# Minibinder variants against venom allergen 4

The target is venom allergen 4 from *Solenopsis geminata*.

Target sequence: VDIKELKIMNRILEKCIRTVPKGENDPINPLKNVNVLYCAFSKRGIFTPKGVNTKQYINYCEKTIINPADIKQCKKLISKCIKKVYDRPGPIIERSKNLLSCVLKKGVLELTVYGKKK

Starting binder sequence: SPKGNKKMNLKDLQNFVRVHTVLTMLAISLKVALEQKASKEEIEELKEYYLEQKAEYDEVYEEFYNDPIFIKTQKELGMGYIDFIDGYLN

The predicted pose of the binder on its target:
Amino acid sequence: VDIKELKIMNRILEKCIRTVPKGENDPINPLKNVNVLYCAFSKRGIFTPKGVNTKQYINYCEKTIINPADIKQCKKLISKCIKKVYDRPGPIIERSKNLLSCVLKKGVLELTVYGKKK
Amino acid sequence: SPKGNKKMNLKDLQNFVRVHTVLTMLAISLKVALEQKASKEEIEELKEYYLEQKAEYDEVYEEFYNDPIFIKTQKELGMGYIDFIDGYLN
Repeated sequence: VDIKELKIMNRILEKCIRTVPKGENDPINPLKNVNVLYCAFSKRGIFTPKGVNTKQYINYCEKTIINPADIKQCKKLISKCIKKVYDRPGPIIERSKNLLSCVLKKGVLELTVYGKKK
Repeated sequence: SPKGNKKMNLKDLQNFVRVHTVLTMLAISLKVALEQKASKEEIEELKEYYLEQKAEYDEVYEEFYNDPIFIKTQKELGMGYIDFIDGYLN
């Protein structure tokens, strides 16, 4: 796990969790909130107004996952979501948020240090 | 309000979940850094941030710890009191 990246992303996530508006239909876990994740990856420069840097996003699995097999699974799942929802035509922001929703549904967060419980 | 007796509303709940989530992220990051034998400087930076957020977390906890809604919500969400300072932070 890349400790420098954890340090950076922890501060970004704290800011995004604090500042992103939340309604009663939003997930209780803010790390499962698409708008929080969109905020965080935008601040990190992986999501941009011109689109998602898909190679950088896939490789981000290496930064936050301890188990090498889980890194491989994370990359596979993100790649599938890119092909399934992000590569479809449409507004960049909607495509980016649909990508994050797909990735969350496939359980990628639970592979990372941020999704470990206990 | 008296310490621990403040009634929790939805905004208070969202704020507690925020501080609990952030502190959990920092505790996990510190644990990983220690297990990977990160540099002393990296560990100290993570420790400083953890303690900063722990102070905010404790302020929120101190407002509500006797509120029955808060106690029930902690149990339902699995968000028990965080005190990760046993051998790693002292």

All structures and binding outcomes here are computed predictions, not measurements.

## Variant 1: I28W

What does a bulky tryptophan do at position 28 in binder helix 1?

Result: I28W scores level with the starting binder, which remains the working design. Isoleucine contacts target V113, while tryptophan also reaches K116 and hydrogen bonds to the backbone of both. Contacts lost elsewhere, with target I3, K7 and N10, may offset the gains.

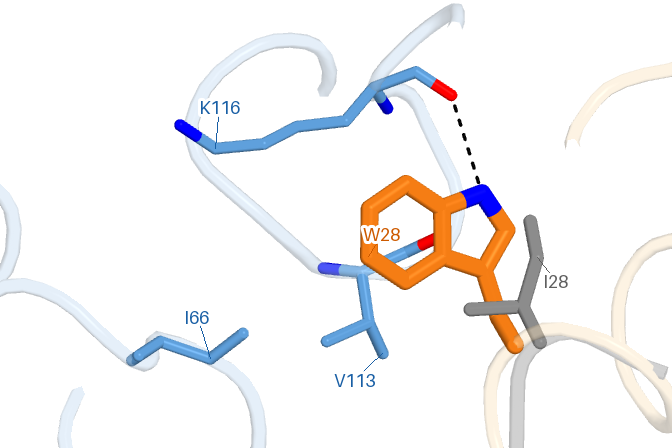
I28W with target I66, V113 and K116, showing the old side chain in gray, the new in orange and target residues in blue. Dashes in these pictures mark polar contacts in a single prediction; the text follows the consensus of the predictions, so the two can differ.

## Variant 2: Y49K

What happens when lysine replaces a tyrosine in binder helix 2?

Result: Y49K scores far below the working design and is dropped. Tyrosine rests against target N10 and R11, whereas lysine finds no stable partner and the binder shifts. Losing the ring probably removes a support, and a positive charge may be unwelcome near target R11.

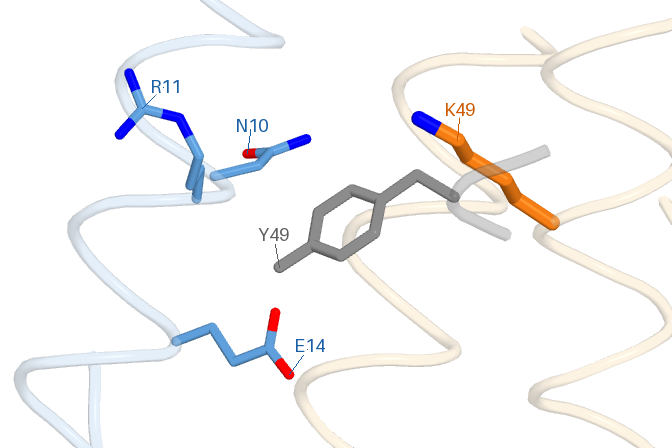
Y49K with target N10, R11 and E14.

## Variant 3: Q53K

How does a positive charge fare at position 53 in helix 2?

Result: Q53K makes no appreciable difference to the score and is not kept. Glutamine only grazes target E14, while lysine forms a salt bridge with it. The cost of drawing charged groups out of water may cancel the attraction.

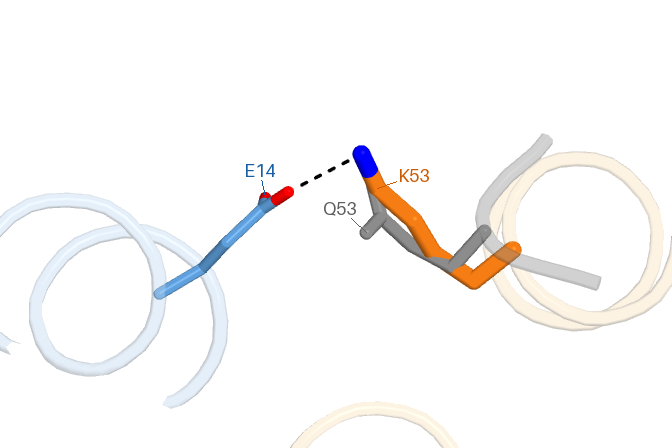
Q53K beside target E14.

## Variant 4: R18D

What follows from reversing the charge at position 18 in binder helix 1?

Result: R18D outperforms the working design in silico and takes its place. The binder's arginine pairs with target E14 but lies close to the target's own R18. Aspartate keeps the contact with target I17 and bridges to K22 instead, while binder Q14 gains contacts with target K22 and I28. Relief of repulsion, together with the new pairing, plausibly explains the gain.

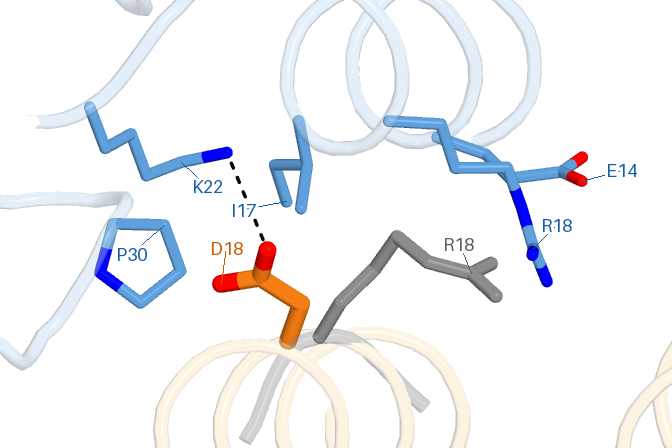
Binder R18D among target E14, I17, R18, K22 and P30.

## Variant 5: E42D

Does shortening an acidic side chain in helix 2 matter?

Result: The predicted effect of E42D is neutral, so glutamate stays. It only brushes target I3 and K4, whereas aspartate contacts I3 and forms salt bridges with K4 and K7. The added contacts do not account for the flat outcome.

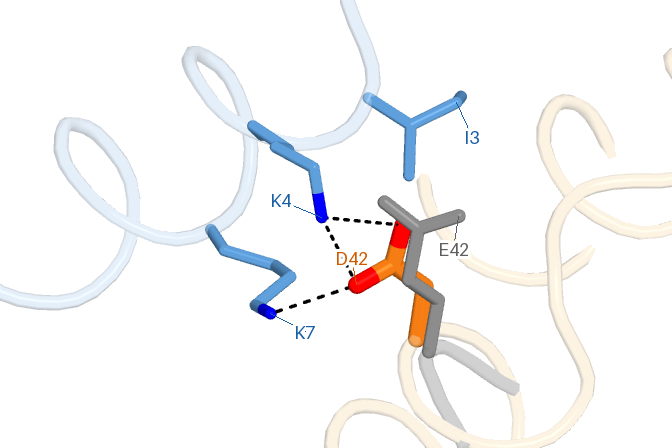
E42D with target I3, K4 and K7.

## Variant 6: Q36L

What if a polar residue in helix 1 becomes hydrophobic?

Result: Q36L ties with the working design and is set aside. Glutamine hydrogen bonds to the backbone of target V1. Leucine's side chain cannot, and it only skims target V1 and I3, suggesting that this bond contributes little.

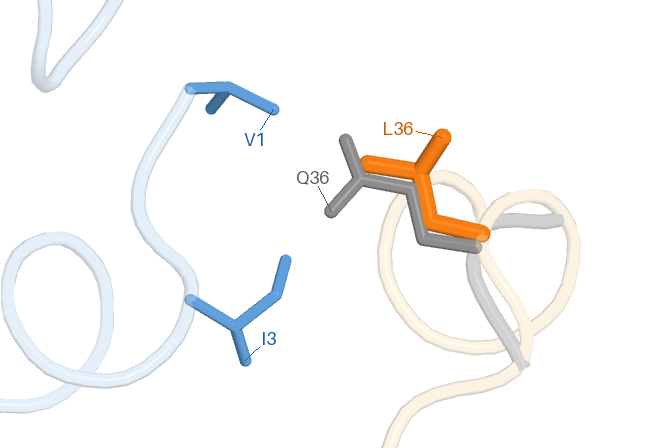
Q36L near target V1 and I3.

## Variant 7: T21F/E45K/Y49K/I71Q

How do these substitutions across helices 1, 2 and 3 act together?

Result: T21F/E45K/Y49K/I71Q underperforms in silico and is discarded. The binder docks differently, with position 21 leaving target P30 and L31 for I3, L6, V113 and Y114. Position 45 loses its salt bridge to target K7, and position 49 leaves N10, R11 and E14; both lysines end up near target I28. Position 71 has no lasting contact either way. Y49K is a suspect given its effect alone, but its share cannot be separated here.

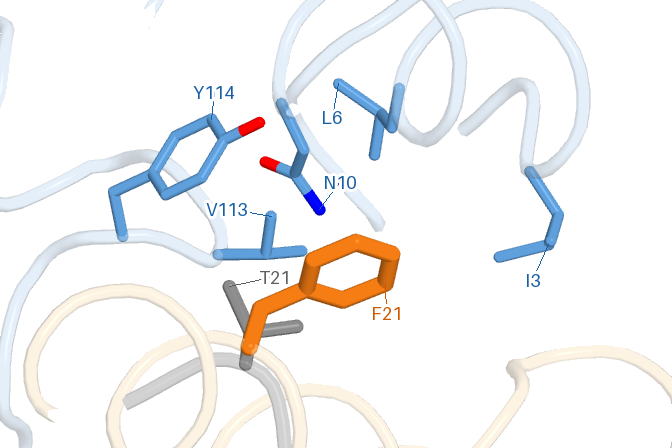
T21F with target I3, L6, N10, V113 and Y114, with the old binder overlaid on the new pose.

## Variant 8: I28W

How does tryptophan at binder position 28 fare with R18D in place?

Result: I28W scores slightly above the working design and is carried forward. It trades isoleucine's contact with target V113 for contact with K116 and a hydrogen bond to the K117 backbone. Binder Y81 and F84 also engage target K118. This hold on the target's tail may help, though the earlier tie suggests it depends on context.

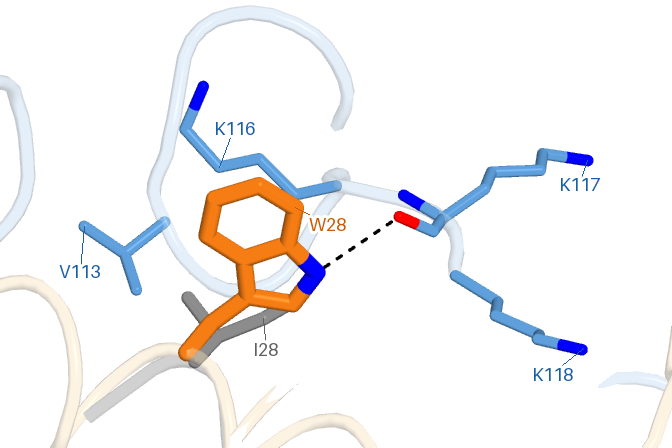
I28W with target V113, K116, K117 and K118.

## Variant 9: L26A/W28I/Q53K/E76K

What comes of restoring binder I28, trimming position 26 and adding lysines in helices 2 and 3?

Result: L26A/W28I/Q53K/E76K is superior by the score and becomes the working design. Binder I28 returns to target V113, and A26 retains only a trace of leucine's contact with target N10. Position 53 exchanges hydrogen bonds to target E14 and R18 for a salt bridge with E14, although lysine lies near the positive R18. Position 76 has no regular partner before or after. No single substitution can take the credit, and Q53K alone is neutral in the starting binder.

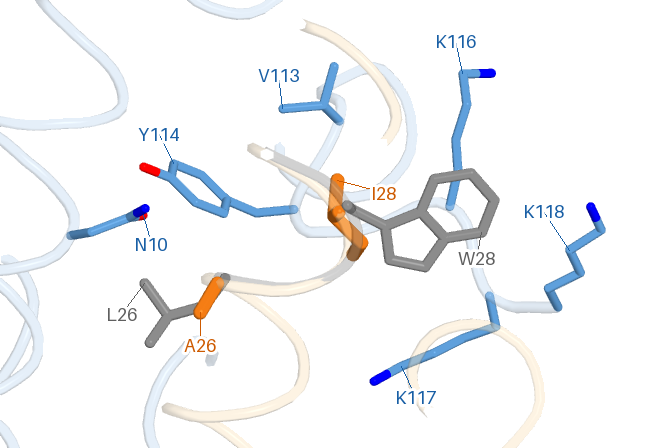
W28I and L26A with target N10, V113, Y114 and K116 to K118.

## Variant 10: A26Q

What does a longer, polar side chain do at position 26 in helix 1?

Result: A26Q leaves predicted affinity about the same and is not retained. Both residues make only marginal contact with target N10, so the amide apparently finds little to do.

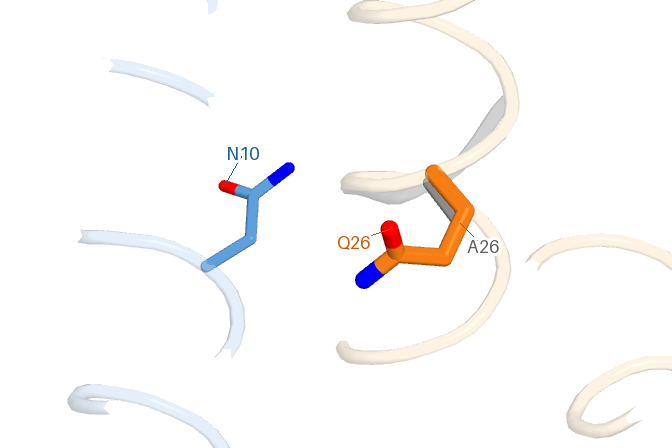
A26Q beside target N10.

## Variant 11: L10K/E42D/G80S/F84Y

What is the joint effect of these changes in helices 1, 2 and 4?

Result: L10K/E42D/G80S/F84Y scores on a par with the working design, which stands. Binder K10 and D42 add salt bridges to target E24 and K7, respectively. Binder S80 hydrogen bonds to the backbone of target K118, while position 84 stays unengaged. These extra polar contacts may merely replace interactions with water.

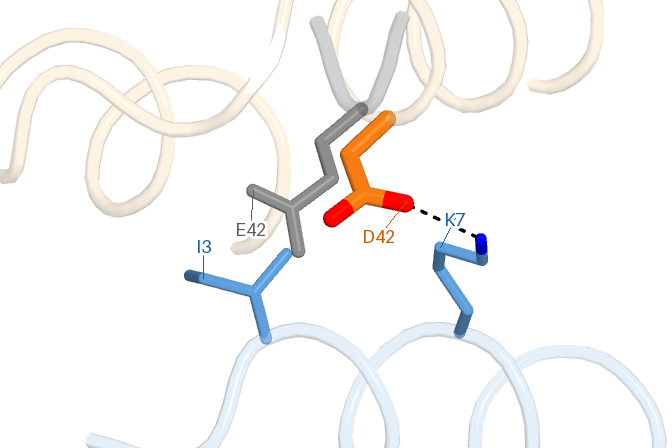
E42D with target I3 and K7.

## Variant 12: E42M

What if binder position 42 loses its charge?

Result: E42M is neutral in silico and is left out. Methionine keeps glutamate's contact with target I3 and adds K4, while binder Q36 lets go of target V1. Charge seems optional here.

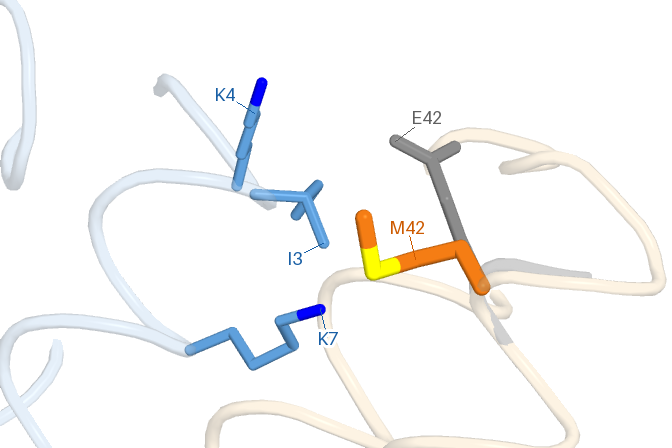
E42M with target I3, K4 and K7.

## Variant 13: V22I/T24E/M25V/S29A

How does helix 1 respond to several neighboring substitutions?

Result: V22I/T24E/M25V/S29A matches the working design by the score and is not adopted. Binder I22 extends beyond target E14 to I17 and R18. Binder V25 keeps methionine's partners, target L13, L31 and Y114, and adds N10. Binder A29 holds target L6 but loses serine's hydrogen bond to N10, and position 24 remains unpaired. Preserved hydrophobic packing may explain the tie.

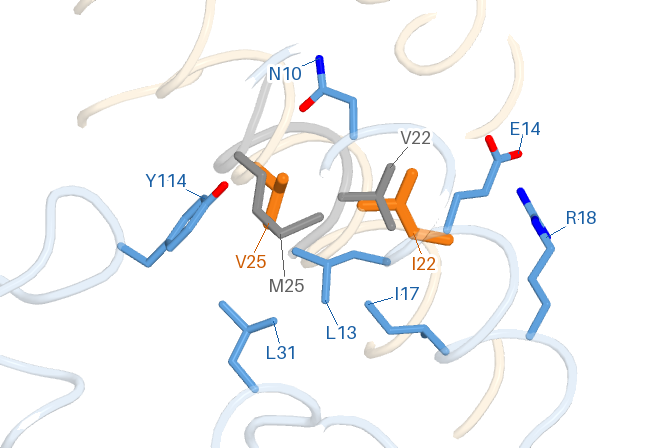
M25V and V22I with target N10, L13, E14, I17, R18, L31 and Y114.

## Variant 14: E45T

What happens when threonine replaces glutamate at position 45 in helix 2?

Result: E45T has little predicted effect, and glutamate remains. The salt bridge to target K7 gives way to simple packing against that lysine, so the charge pair appears dispensable.

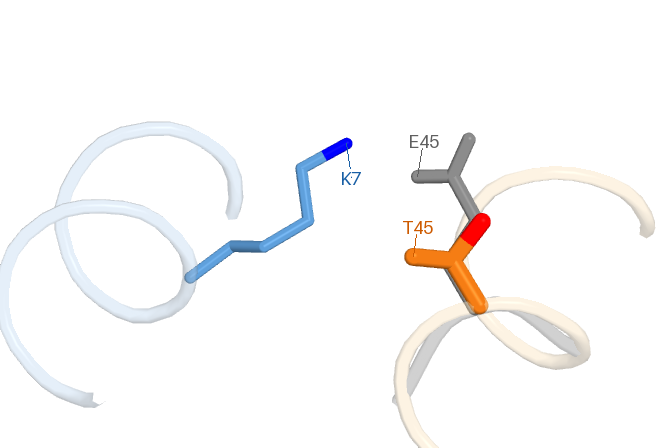
E45T beside target K7.

## Variant 15: D18N/V22I/M25V/G80D

What if V22I and M25V accompany an uncharged position 18 and a new acid in helix 4?

Result: D18N/V22I/M25V/G80D scores about the same, leaving the working design unchanged. Binder N18 keeps target I17 but loses the bridge to K22. Binder I22 and V25 repeat their contacts from variant 13, and D80 lacks glycine's faint contact with target K118. Removing arginine may thus matter more than adding aspartate at position 18, although the other substitutions could be compensating.

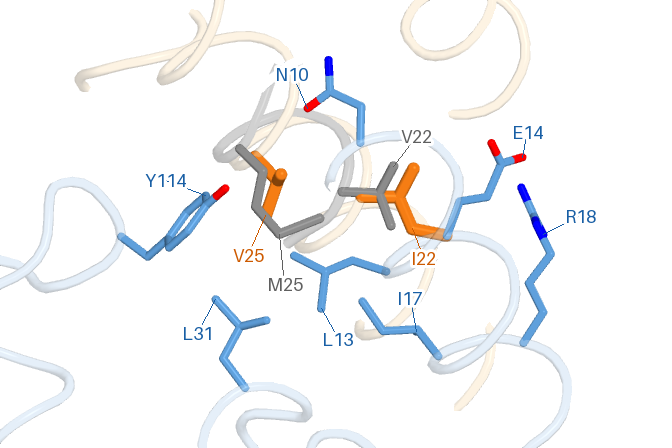
M25V and V22I amid target N10, L13, E14, I17, R18, L31 and Y114.

## Variant 16: Q36W

How does a large aromatic ring fare at binder position 36?

Result: Q36W is expected to leave affinity much as it is, so it is passed over. Tryptophan still touches target V1 and reaches I66 but gives up the hydrogen bond to the V1 backbone. As with leucine, the position looks tolerant.

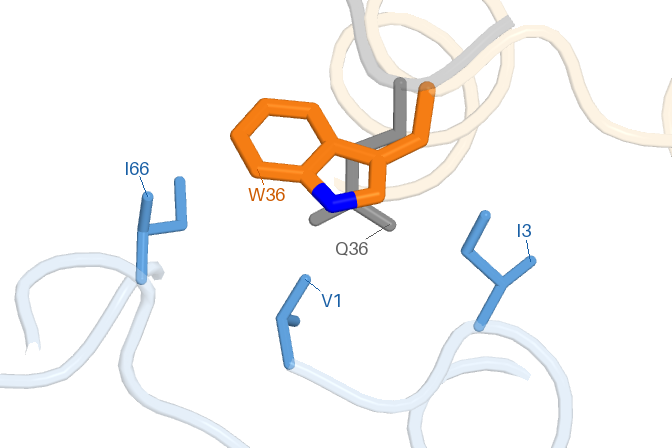
Q36W with target V1, I3 and I66.

## Variant 17: Y81E

What does an acid in helix 4 do opposite the target's lysine-rich tail?

Result: Y81E draws level in silico and is not taken up. Tyrosine lies against target K117 and K118, while glutamate keeps only K117 and forms no salt bridge. The tail may be too mobile to favor either.

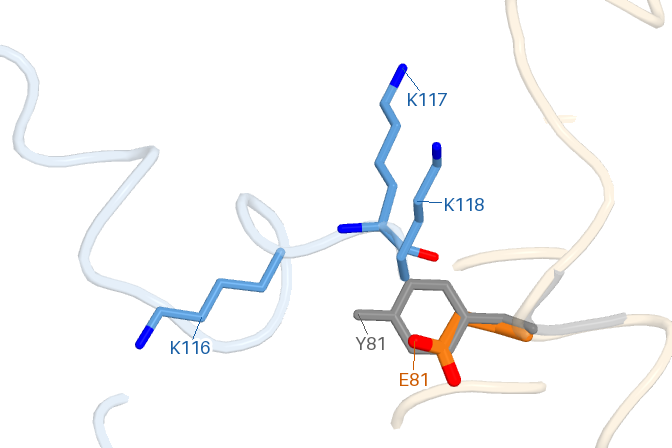
Y81E with target K116, K117 and K118.

## The final design: R18D/L26A/Q53K/E76K

The best design overall is variant 9, which scores far above the starting binder and has a confidently predicted interface.

Final sequence: SPKGNKKMNLKDLQNFVDVHTVLTMAAISLKVALEQKASKEEIEELKEYYLEKKAEYDEVYEEFYNDPIFIKTQKKLGMGYIDFIDGYLN

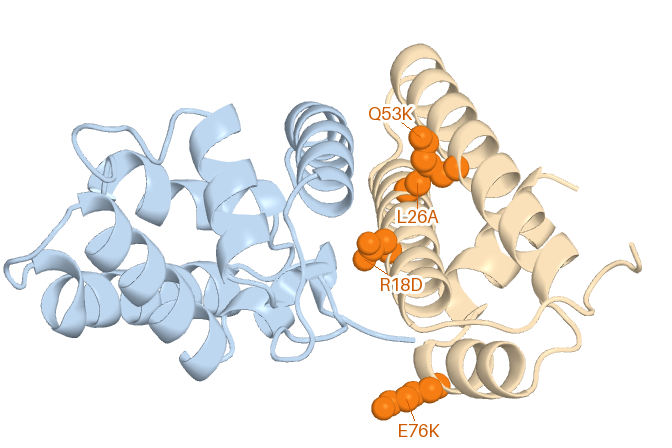
The final complex, with the target in pale blue, the binder in pale orange and side chains that differ from the start as orange spheres.

## What this target wants from a binder

The predictions favor an interface carried by binder helices 1 and 2. Tyrosine at position 49 has the strongest support, meeting target N10, R11 and E14. At binder position 18, near target R18 and K22, aspartate is preferred to arginine, and asparagine may also serve.

Along helix 1, the modelled packing suggests keeping a hydrophobic residue at 25 against target L13, L31 and Y114, threonine at 21 against P30 and L31, and isoleucine or tryptophan at 28 near V113. Binder A26, K53 and K76 are favored only as a group, alongside I28.

Binder positions 36, 42, 45 and 81 tolerate the single substitutions tried, and extra salt bridges alone bring no reliable predicted gain. The predictions argue against lysine at 49, arginine at 18 and changes that move the binder out of its pose.